Student: The target is a PadR family transcriptional regulator from Haloarculaceae: MAKEDRQQQVLQFLAEYDLALPPRAIYRNLRLHYNITFGYSSVDNYLDEFVEEGLCDRVDPEKLEERELVSLPSGRTHRAYYIITEKGRDKLSD

The starting nanobody, numbered sequentially along its chain, is: QVQLQQSGGGLVQAGGSLRLSCAASGRIPDSYAFGWFRQAPGKEREFVGGIRLRNGLLTYADSVRGRFTISRDDAKATVYLQMNSLKPEDTAVYYCATGRVNGSDYDESDYDIWGQGTQVTVSS

Modelled complex:
């Protein structure tokens, strides 16, 4: 399976759930419901690439408890949650 | 073409409250957000807060977080800005806007449709 196909699976999951999730939860759902064969480190790397490309945003999970979307500073990945952007949704239509 | 009609501004004493309304003339796509902006005399227009239609997630400027609350009524196609604990520094013309936001809710260039503006004046 090509890298682009694996990336599409990750992005498709994020679009279907429309939630901000941590990398471990994203990986677990991909394993259980999408039968992926690639590992956690691949998922983590793809999420970083998505943020760099503007396809996902890193957000503060504590603010999500209040229904508020607060982007984390550039490069801050510790305990970050990831949510798909509208640009990310557009990528899936290509 | 969708239009935004604003109401609810006025004069209020510091510490008081006002509720602004922004009613859309038709349906707005789920990919859109509503944003509130304000422009004080002699200042640049600045983002106040917004709500994404797809998931209802909110964004607030630091200067208003905890004092202002955004809500919506889908049946009336209306977004509200509840402003509490008002300060003289909140005096401005307030605008609602809607547009397709790509990752950053405070970027006013993503907002295509703007309301007419509503004056809010907070006296000390």
């Amino acid at each position: 399976m090509a890298k682009e196909d694996r990336q599409q699976q990750v992005l498709q999951f994020l679009a279907e759930y429309d939630l901000a999730l941590p990398p471990r939860a994203i990986y677990r759902n991909l394993r259980l419901h999408y039968n992926i064969t690639f590992g956690y480190s691949s998922v983590d790397n793809y999420l970083d690439e998505f943020v760099e490309e503007g396809l996902c945003d890193r957000v503060d999970p504590e603010k999500l408890e209040e229904r508020e979307l607060v982007s984390l500073p550039s490069g801050r990945t510790h305990r970050a949650y990831y949510i798909i952007t509208e640009k990310g949704r557009d990528k899936l239509s290509d | 073409q969708v239009q935004l009609q604003q109401s609810g501004g006025g004069l209020v004493q510091a510490g008081g409250s006002l509720r602004l309304s922004c009613a859309a003339s038709g349906r707005i796509p789920d990919s859109y957000a509503f944003g509130w902006f304000r422009q004080a005399p002699g200042k640049e227009r600045e983002f106040v807060g917004g709500i994404r239609l797809r998931n209802g997630l909110l964004t607030y400027a630091d200067s208003v977080r905890g004092r202002f609350t955004i809500s919506r009524d889908d049946a009336k196609a209306t977004v509200y800005l509840q402003m509490n604990s008002l300060k003289p520094e909140d005096t401005a013309v307030y605008y609602c806007a809607t547009g397709r936001v790509n990752g950053s809710d405070y970027d006013e260039s993503d907002y295509d449709i703007w309301g007419q503006g509503t004056q809010v004046t907070v006296s000390s």

All structures and rankings here come from computation, not from binding measurements.

What does Arg54Leu + Thr59Ile do in the nanobody's CDR2?

Tutor: It ranks worse than the starting design. Arg54 forms a salt bridge with the target's Glu86 and lies against its Asp18 and Arg89, while Thr59 is marginal. The mutant cannot be placed reliably. Leucine cannot pair with an acid, a plausible cause, but the substitutions are not separated.

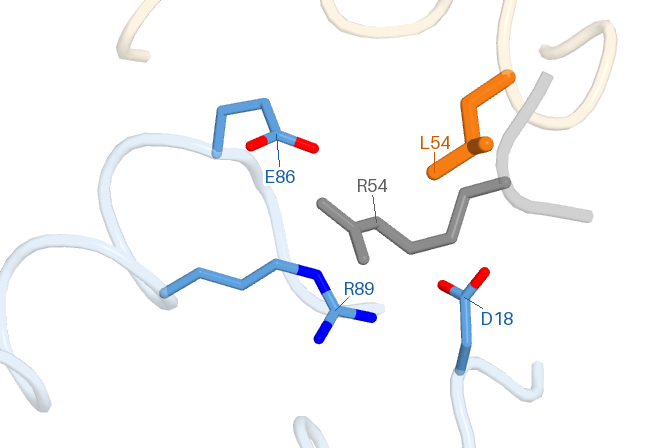
Arg54Leu near the target's Asp18, Glu86 and Arg89, with the old side chain gray, the new one orange and target residues blue. These views use one predicted model apiece and draw its polar contacts as dashes; a bond that most other predictions lack is treated as absent in the text.

Student: What about Gly56Ala + Arg100Leu?

Tutor: Computed binding goes down, so the starting design stays. Gly56 only grazes the target, but Arg100 in CDR3 pairs with the target's Glu86 and Asp90. Again there is no dependable pose, perhaps because those acids lose a positive partner.

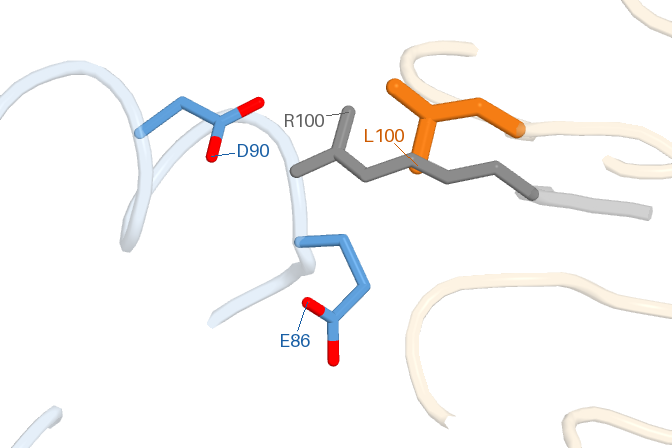
Arg100Leu with the target's Glu86 and Asp90.

Student: And Val101Gly, in CDR3?

Tutor: This mutant scores above the start and becomes the current lead. Both valine and glycine merely brush the target's Glu86. Elsewhere, the nanobody's Arg52 gains a salt bridge to the target's Asp57, while Arg100 loses its bridge to Glu86. Added flexibility may permit that trade.

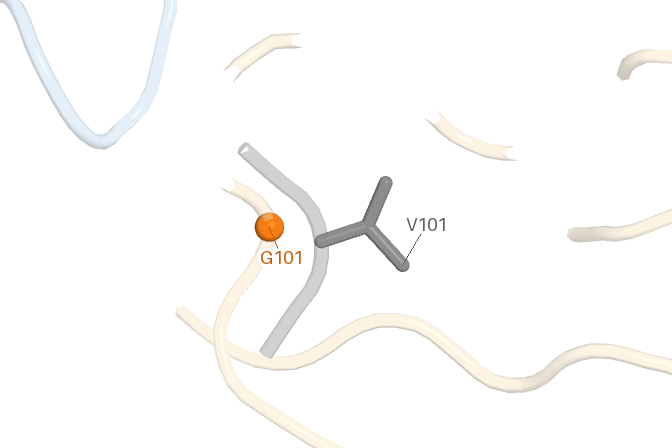
Val101Gly, with no target residue near enough to draw.

Student: How does Gly56Arg + Asn102Ser + Ser104Asn fare?

Tutor: The modelled interface improves greatly, making this the current lead. The pose moves, and CDR3 positions that contributed little now engage. Ser102 hydrogen-bonds through the backbone with the target's Thr85, Glu86 and Lys87. Asn104 bonds to the backbone of the target's Val51 and Cys56 and rests on its Gly54. Arg56 only skims the target's Leu69. This mutant alone cannot divide the credit.

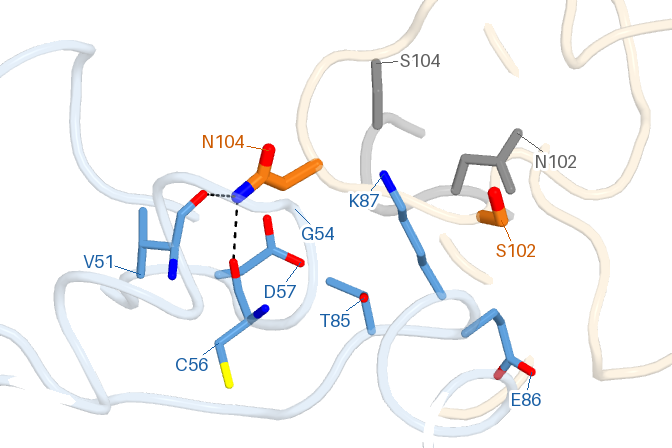
Asn102Ser and Ser104Asn among the target's Val51, Gly54, Cys56, Asp57, Thr85, Glu86 and Lys87.

Student: What happens with Leu58Phe in CDR2?

Tutor: It ranks far worse than the current lead. Leu58 pairs its backbone with the target's Leu69 and Ser71 and nestles against Val70. Phenylalanine keeps the pairing but loses Val70, and the nanobody's Ser102 gives up its bonds to the target's Thr85 and Glu86. The ring may fit poorly enough to disturb CDR3 too.

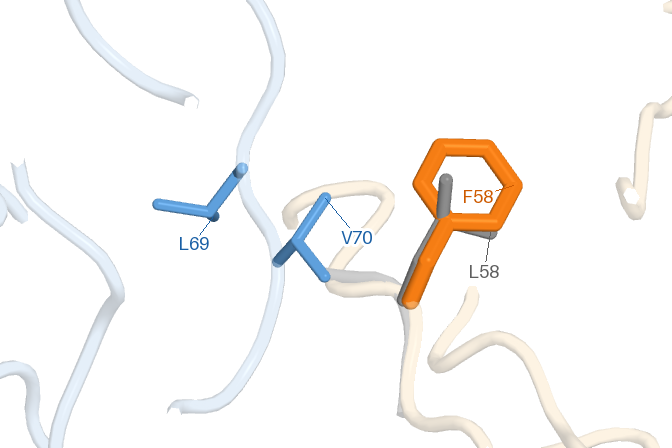
Leu58Phe beside the target's Leu69 and Val70.

Student: And next door, Leu57Trp?

Tutor: Computed binding drops sharply. Leu57 sits against the target's Asp57, Leu69 and Val70. Tryptophan instead meets Leu64, Arg67, Leu69 and Ile83, and the nanobody slides back toward its starting contacts, losing the backbone pairing of Leu58 with the target's Ser71. The indole is probably too bulky for the lead's arrangement.

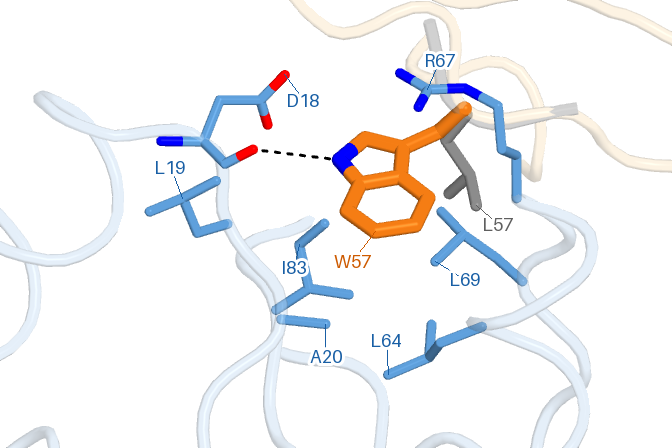
Leu57Trp, with the old binder laid onto the new pose, near the target's Leu64, Arg67, Leu69 and Ile83.

Student: What about Leu57Ile?

Tutor: The mutant scores below the current lead. Isoleucine retains the target's Leu69 and reaches Ile83, but leaves Asp57 and Val70. The nanobody's Asp62 also loses a hydrogen bond to the target's Ser74. Since leucine and isoleucine are the same size, shape seems to matter here too.

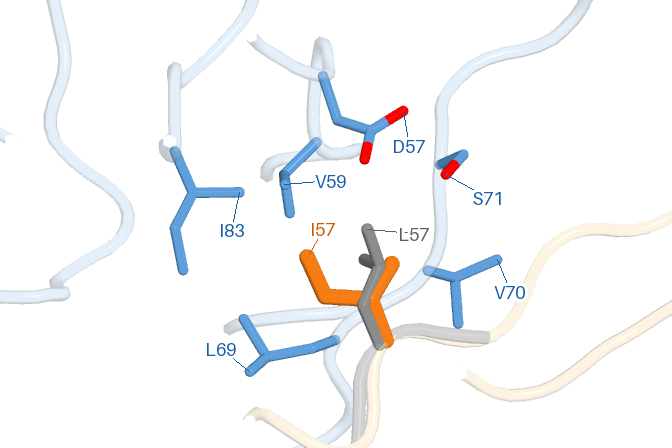
Leu57Ile with the target's Asp57, Val59, Leu69, Val70, Ser71 and Ile83.

Student: How about Asp30Thr + Gly101Val?

Tutor: It ranks better and takes over as the current lead. Thr30 in CDR1 makes no lasting contact, and the restored Val101 hardly makes any. However, the nanobody's Arg100 regains the target's Glu86, Tyr106 bonds to the target's Asp57, and Leu57 reaches its Ser71. Removing an acid near Glu86 may help, or valine may steady CDR3 in this newer pose.

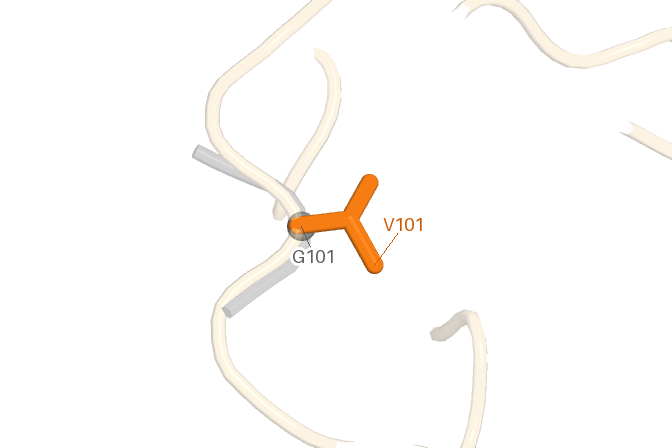
Gly101Val, with no target residue within drawing range.

Student: What does Arg54Lys + Gly103Ala do?

Tutor: The modelled interface deteriorates badly. Lysine keeps the salt bridge to the target's Glu86 but no longer lies against Arg89. Ala103 presses on the target's Gly54 and Lys87, which glycine only grazed, and the nanobody's Asn104 loses Val51 and Gly54. The added methyl could be crowding CDR3, though lysine may share the blame.

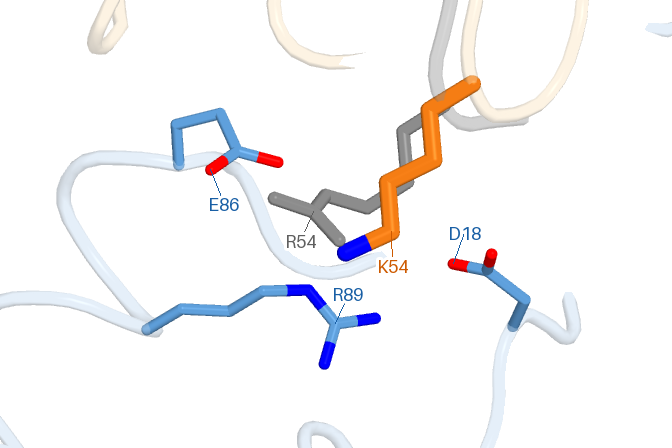
Arg54Lys near the target's Asp18, Glu86 and Arg89.

Student: And Asn55Thr + Arg56Asn + Val101Ser?

Tutor: This scores far below the current lead. Asn55 rests on the target's Leu69 and Ile83, whereas threonine meets Asp18. Positions 56 and 101 stay peripheral. The nanobody's Thr59 loses packing with the target's Ser71, and Arg100 loses its bridge to Glu86. Both loops appear disturbed, with no single substitution shown to be responsible.

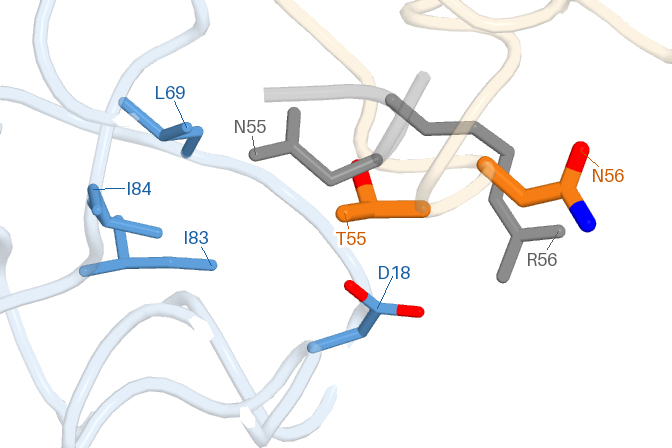
Asn55Thr and Arg56Asn with the target's Asp18, Leu69, Ile83 and Ile84.

Student: What about Arg54Asp alone?

Tutor: Computed binding falls steeply. The salt bridge with the target's Glu86 gives way to two negative charges close together, and neighboring CDR2 packing is lost. Arginine has its own like-charged neighbor in the target's Arg89, but pairing with Glu86 apparently outweighs that cost.

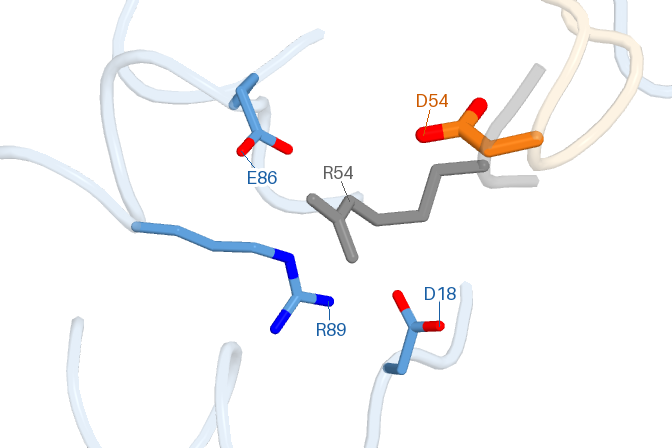
Arg54Asp beside the target's Asp18, Glu86 and Arg89.

Student: How does Arg56Tyr + Thr59Ile + Asn104Tyr rank?

Tutor: It ranks much worse. Tyr104 leaves asparagine's site for the target's Asp57, Leu69, Ile83 and Thr85, and bonds to the Ile84 backbone. Ile59 lacks the hydroxyl that lets threonine bond to the target's Ser71, and Tyr56 just brushes its Arg67. The pose changes and Arg52 loses its salt bridge, so tyrosine's new contacts seem not to repay the losses.

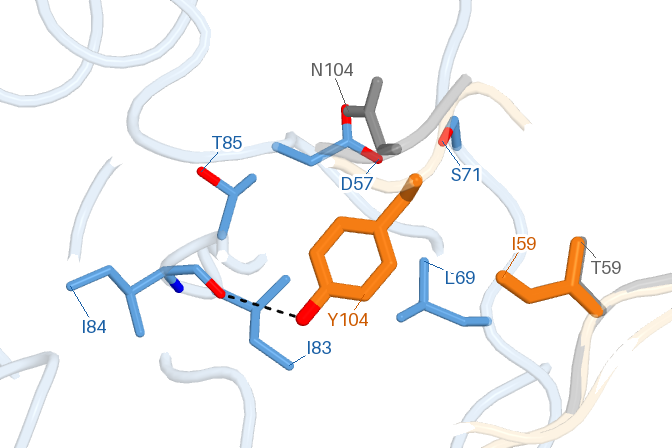
Asn104Tyr and Thr59Ile, with the old binder laid onto the new pose, near the target's Asp57, Leu69, Ser71, Ile83, Ile84 and Thr85.

Student: And Arg56Met by itself?

Tutor: The modelled interface deteriorates markedly. Arg56 hardly meets the target, so its direct contacts do not explain this. Met56 makes a backbone hydrogen bond to the target's Arg67, the pose moves, and Asn55 leaves the target's Leu69 and Ile83. Every uncharged residue with a modelled pose at 56 sits near Arg67, so arginine's charge may steer CDR2 away from there.

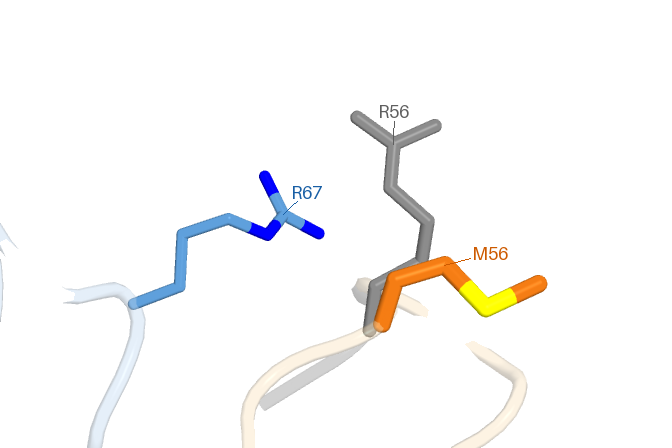
Arg56Met, with the old binder laid onto the new pose, beside the target's Arg67.

Student: What happens with Leu57Met + Leu58Ile + Asn104Trp?

Tutor: The mutant falls well below the current lead. Met57 keeps leucine's contacts and adds the target's Val59. Ile58 keeps its backbone pairing but loses the target's Val70. Trp104 still touches the target's Gly54, without the bonds to Val51 and Cys56. These losses could mask any benefit from methionine.

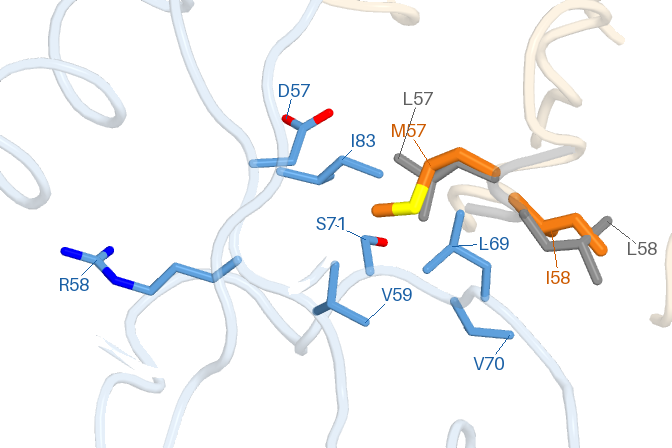
Leu57Met and Leu58Ile among the target's Asp57, Val59, Leu69, Val70, Ser71 and Ile83.

Student: What about Arg56Ala + Leu58Gly + Arg100Lys?

Tutor: Computed binding goes down a long way. The nanobody repositions, with Ala56 near the target's Arg67. Gly58 retains backbone pairing with the target's Leu69 but loses Val70 and Ser71. Lys100 reaches only the target's Asp90, whereas arginine's broader charged group also engages Glu86. Any of these changes could contribute.

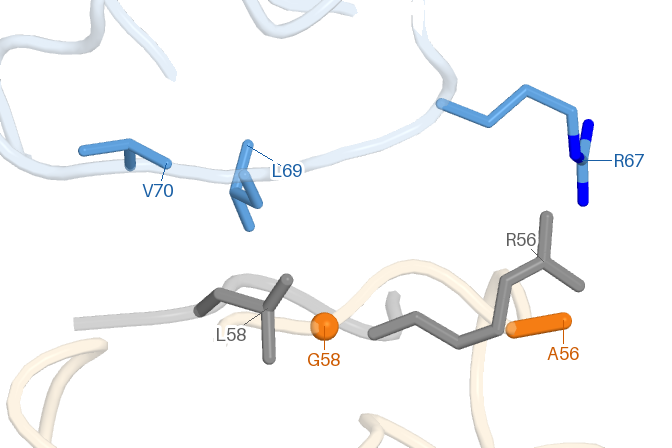
Leu58Gly and Arg56Ala with the target's Arg67, Leu69 and Val70.

Student: And Asn104Ser alone?

Tutor: It ranks far worse. Serine holds no stable contact, probably being too short to reach the backbone of the target's Val51 and Cys56 as the amide does. The nanobody's Ser102 and Tyr106 also lose hydrogen bonds, suggesting that Asn104 anchors the surrounding loop.

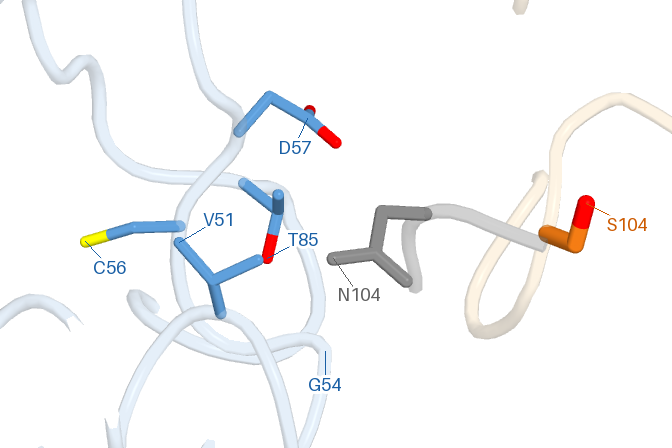
Asn104Ser near the target's Val51, Gly54, Cys56, Asp57 and Thr85.

Student: How does Arg54Leu + Asn55Ile fare?

Tutor: It scores far below the current lead, and no trustworthy pose emerges. Leucine cannot keep Arg54's salt bridge to the target's Glu86, and isoleucine may fit Leu69 and Ile83 less well than Asn55 does. Both mutants carrying Leu54 lack a reliable pose, which points toward that substitution without isolating it.

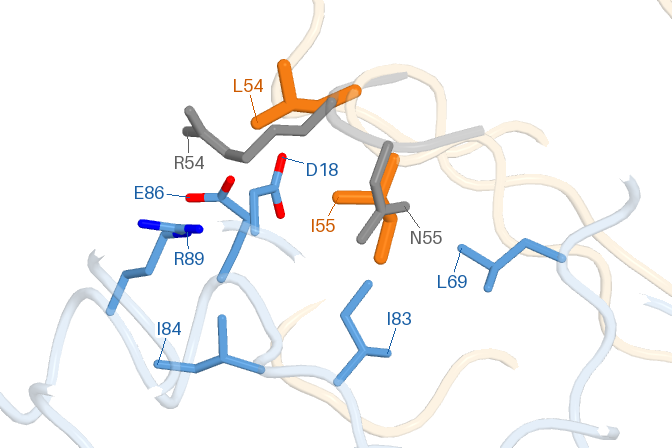
Asn55Ile and Arg54Leu with the target's Asp18, Leu69, Ile83, Ile84, Glu86 and Arg89.

Student: Which design is best overall?

Tutor: The current lead, carrying Asp30Thr + Gly56Arg + Asn102Ser + Ser104Asn, ranks far better than the start and has a confidently predicted interface: QVQLQQSGGGLVQAGGSLRLSCAASGRIPTSYAFGWFRQAPGKEREFVGGIRLRNRLLTYADSVRGRFTISRDDAKATVYLQMNSLKPEDTAVYYCATGRVSGNDYDESDYDIWGQGTQVTVSS

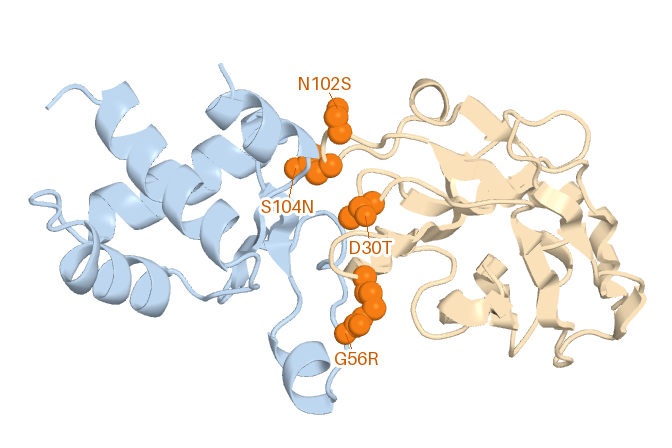
The final complex, with the target pale blue, the binder pale orange and side chains differing from the start as orange spheres.

Student: What does this target want from a binder?

Tutor: The predictions favor positive partners for its acids: the nanobody's Arg54 at Glu86, Arg100 at Glu86 and Asp90, and Arg52 at Asp57. Along the target's Leu69 to Ser71, they favor leucines at binder positions 57 and 58, with backbone pairing from 58, flanked by Asn55 and the hydroxyl of Thr59. Arg56 is preferred despite its scant contact.

In CDR3, they favor compact residues that meet the target's backbone: Ser102 at Thr85 to Lys87, and especially Asn104 at Val51 and Cys56.

Single substitutions argue against an acid at binder position 54, methionine at 56, tryptophan or isoleucine at 57, phenylalanine at 58 and serine at 104. Combined substitutions suggest, less firmly, avoiding leucine or lysine at 54 and 100, alanine at 103 and aromatic rings at 104.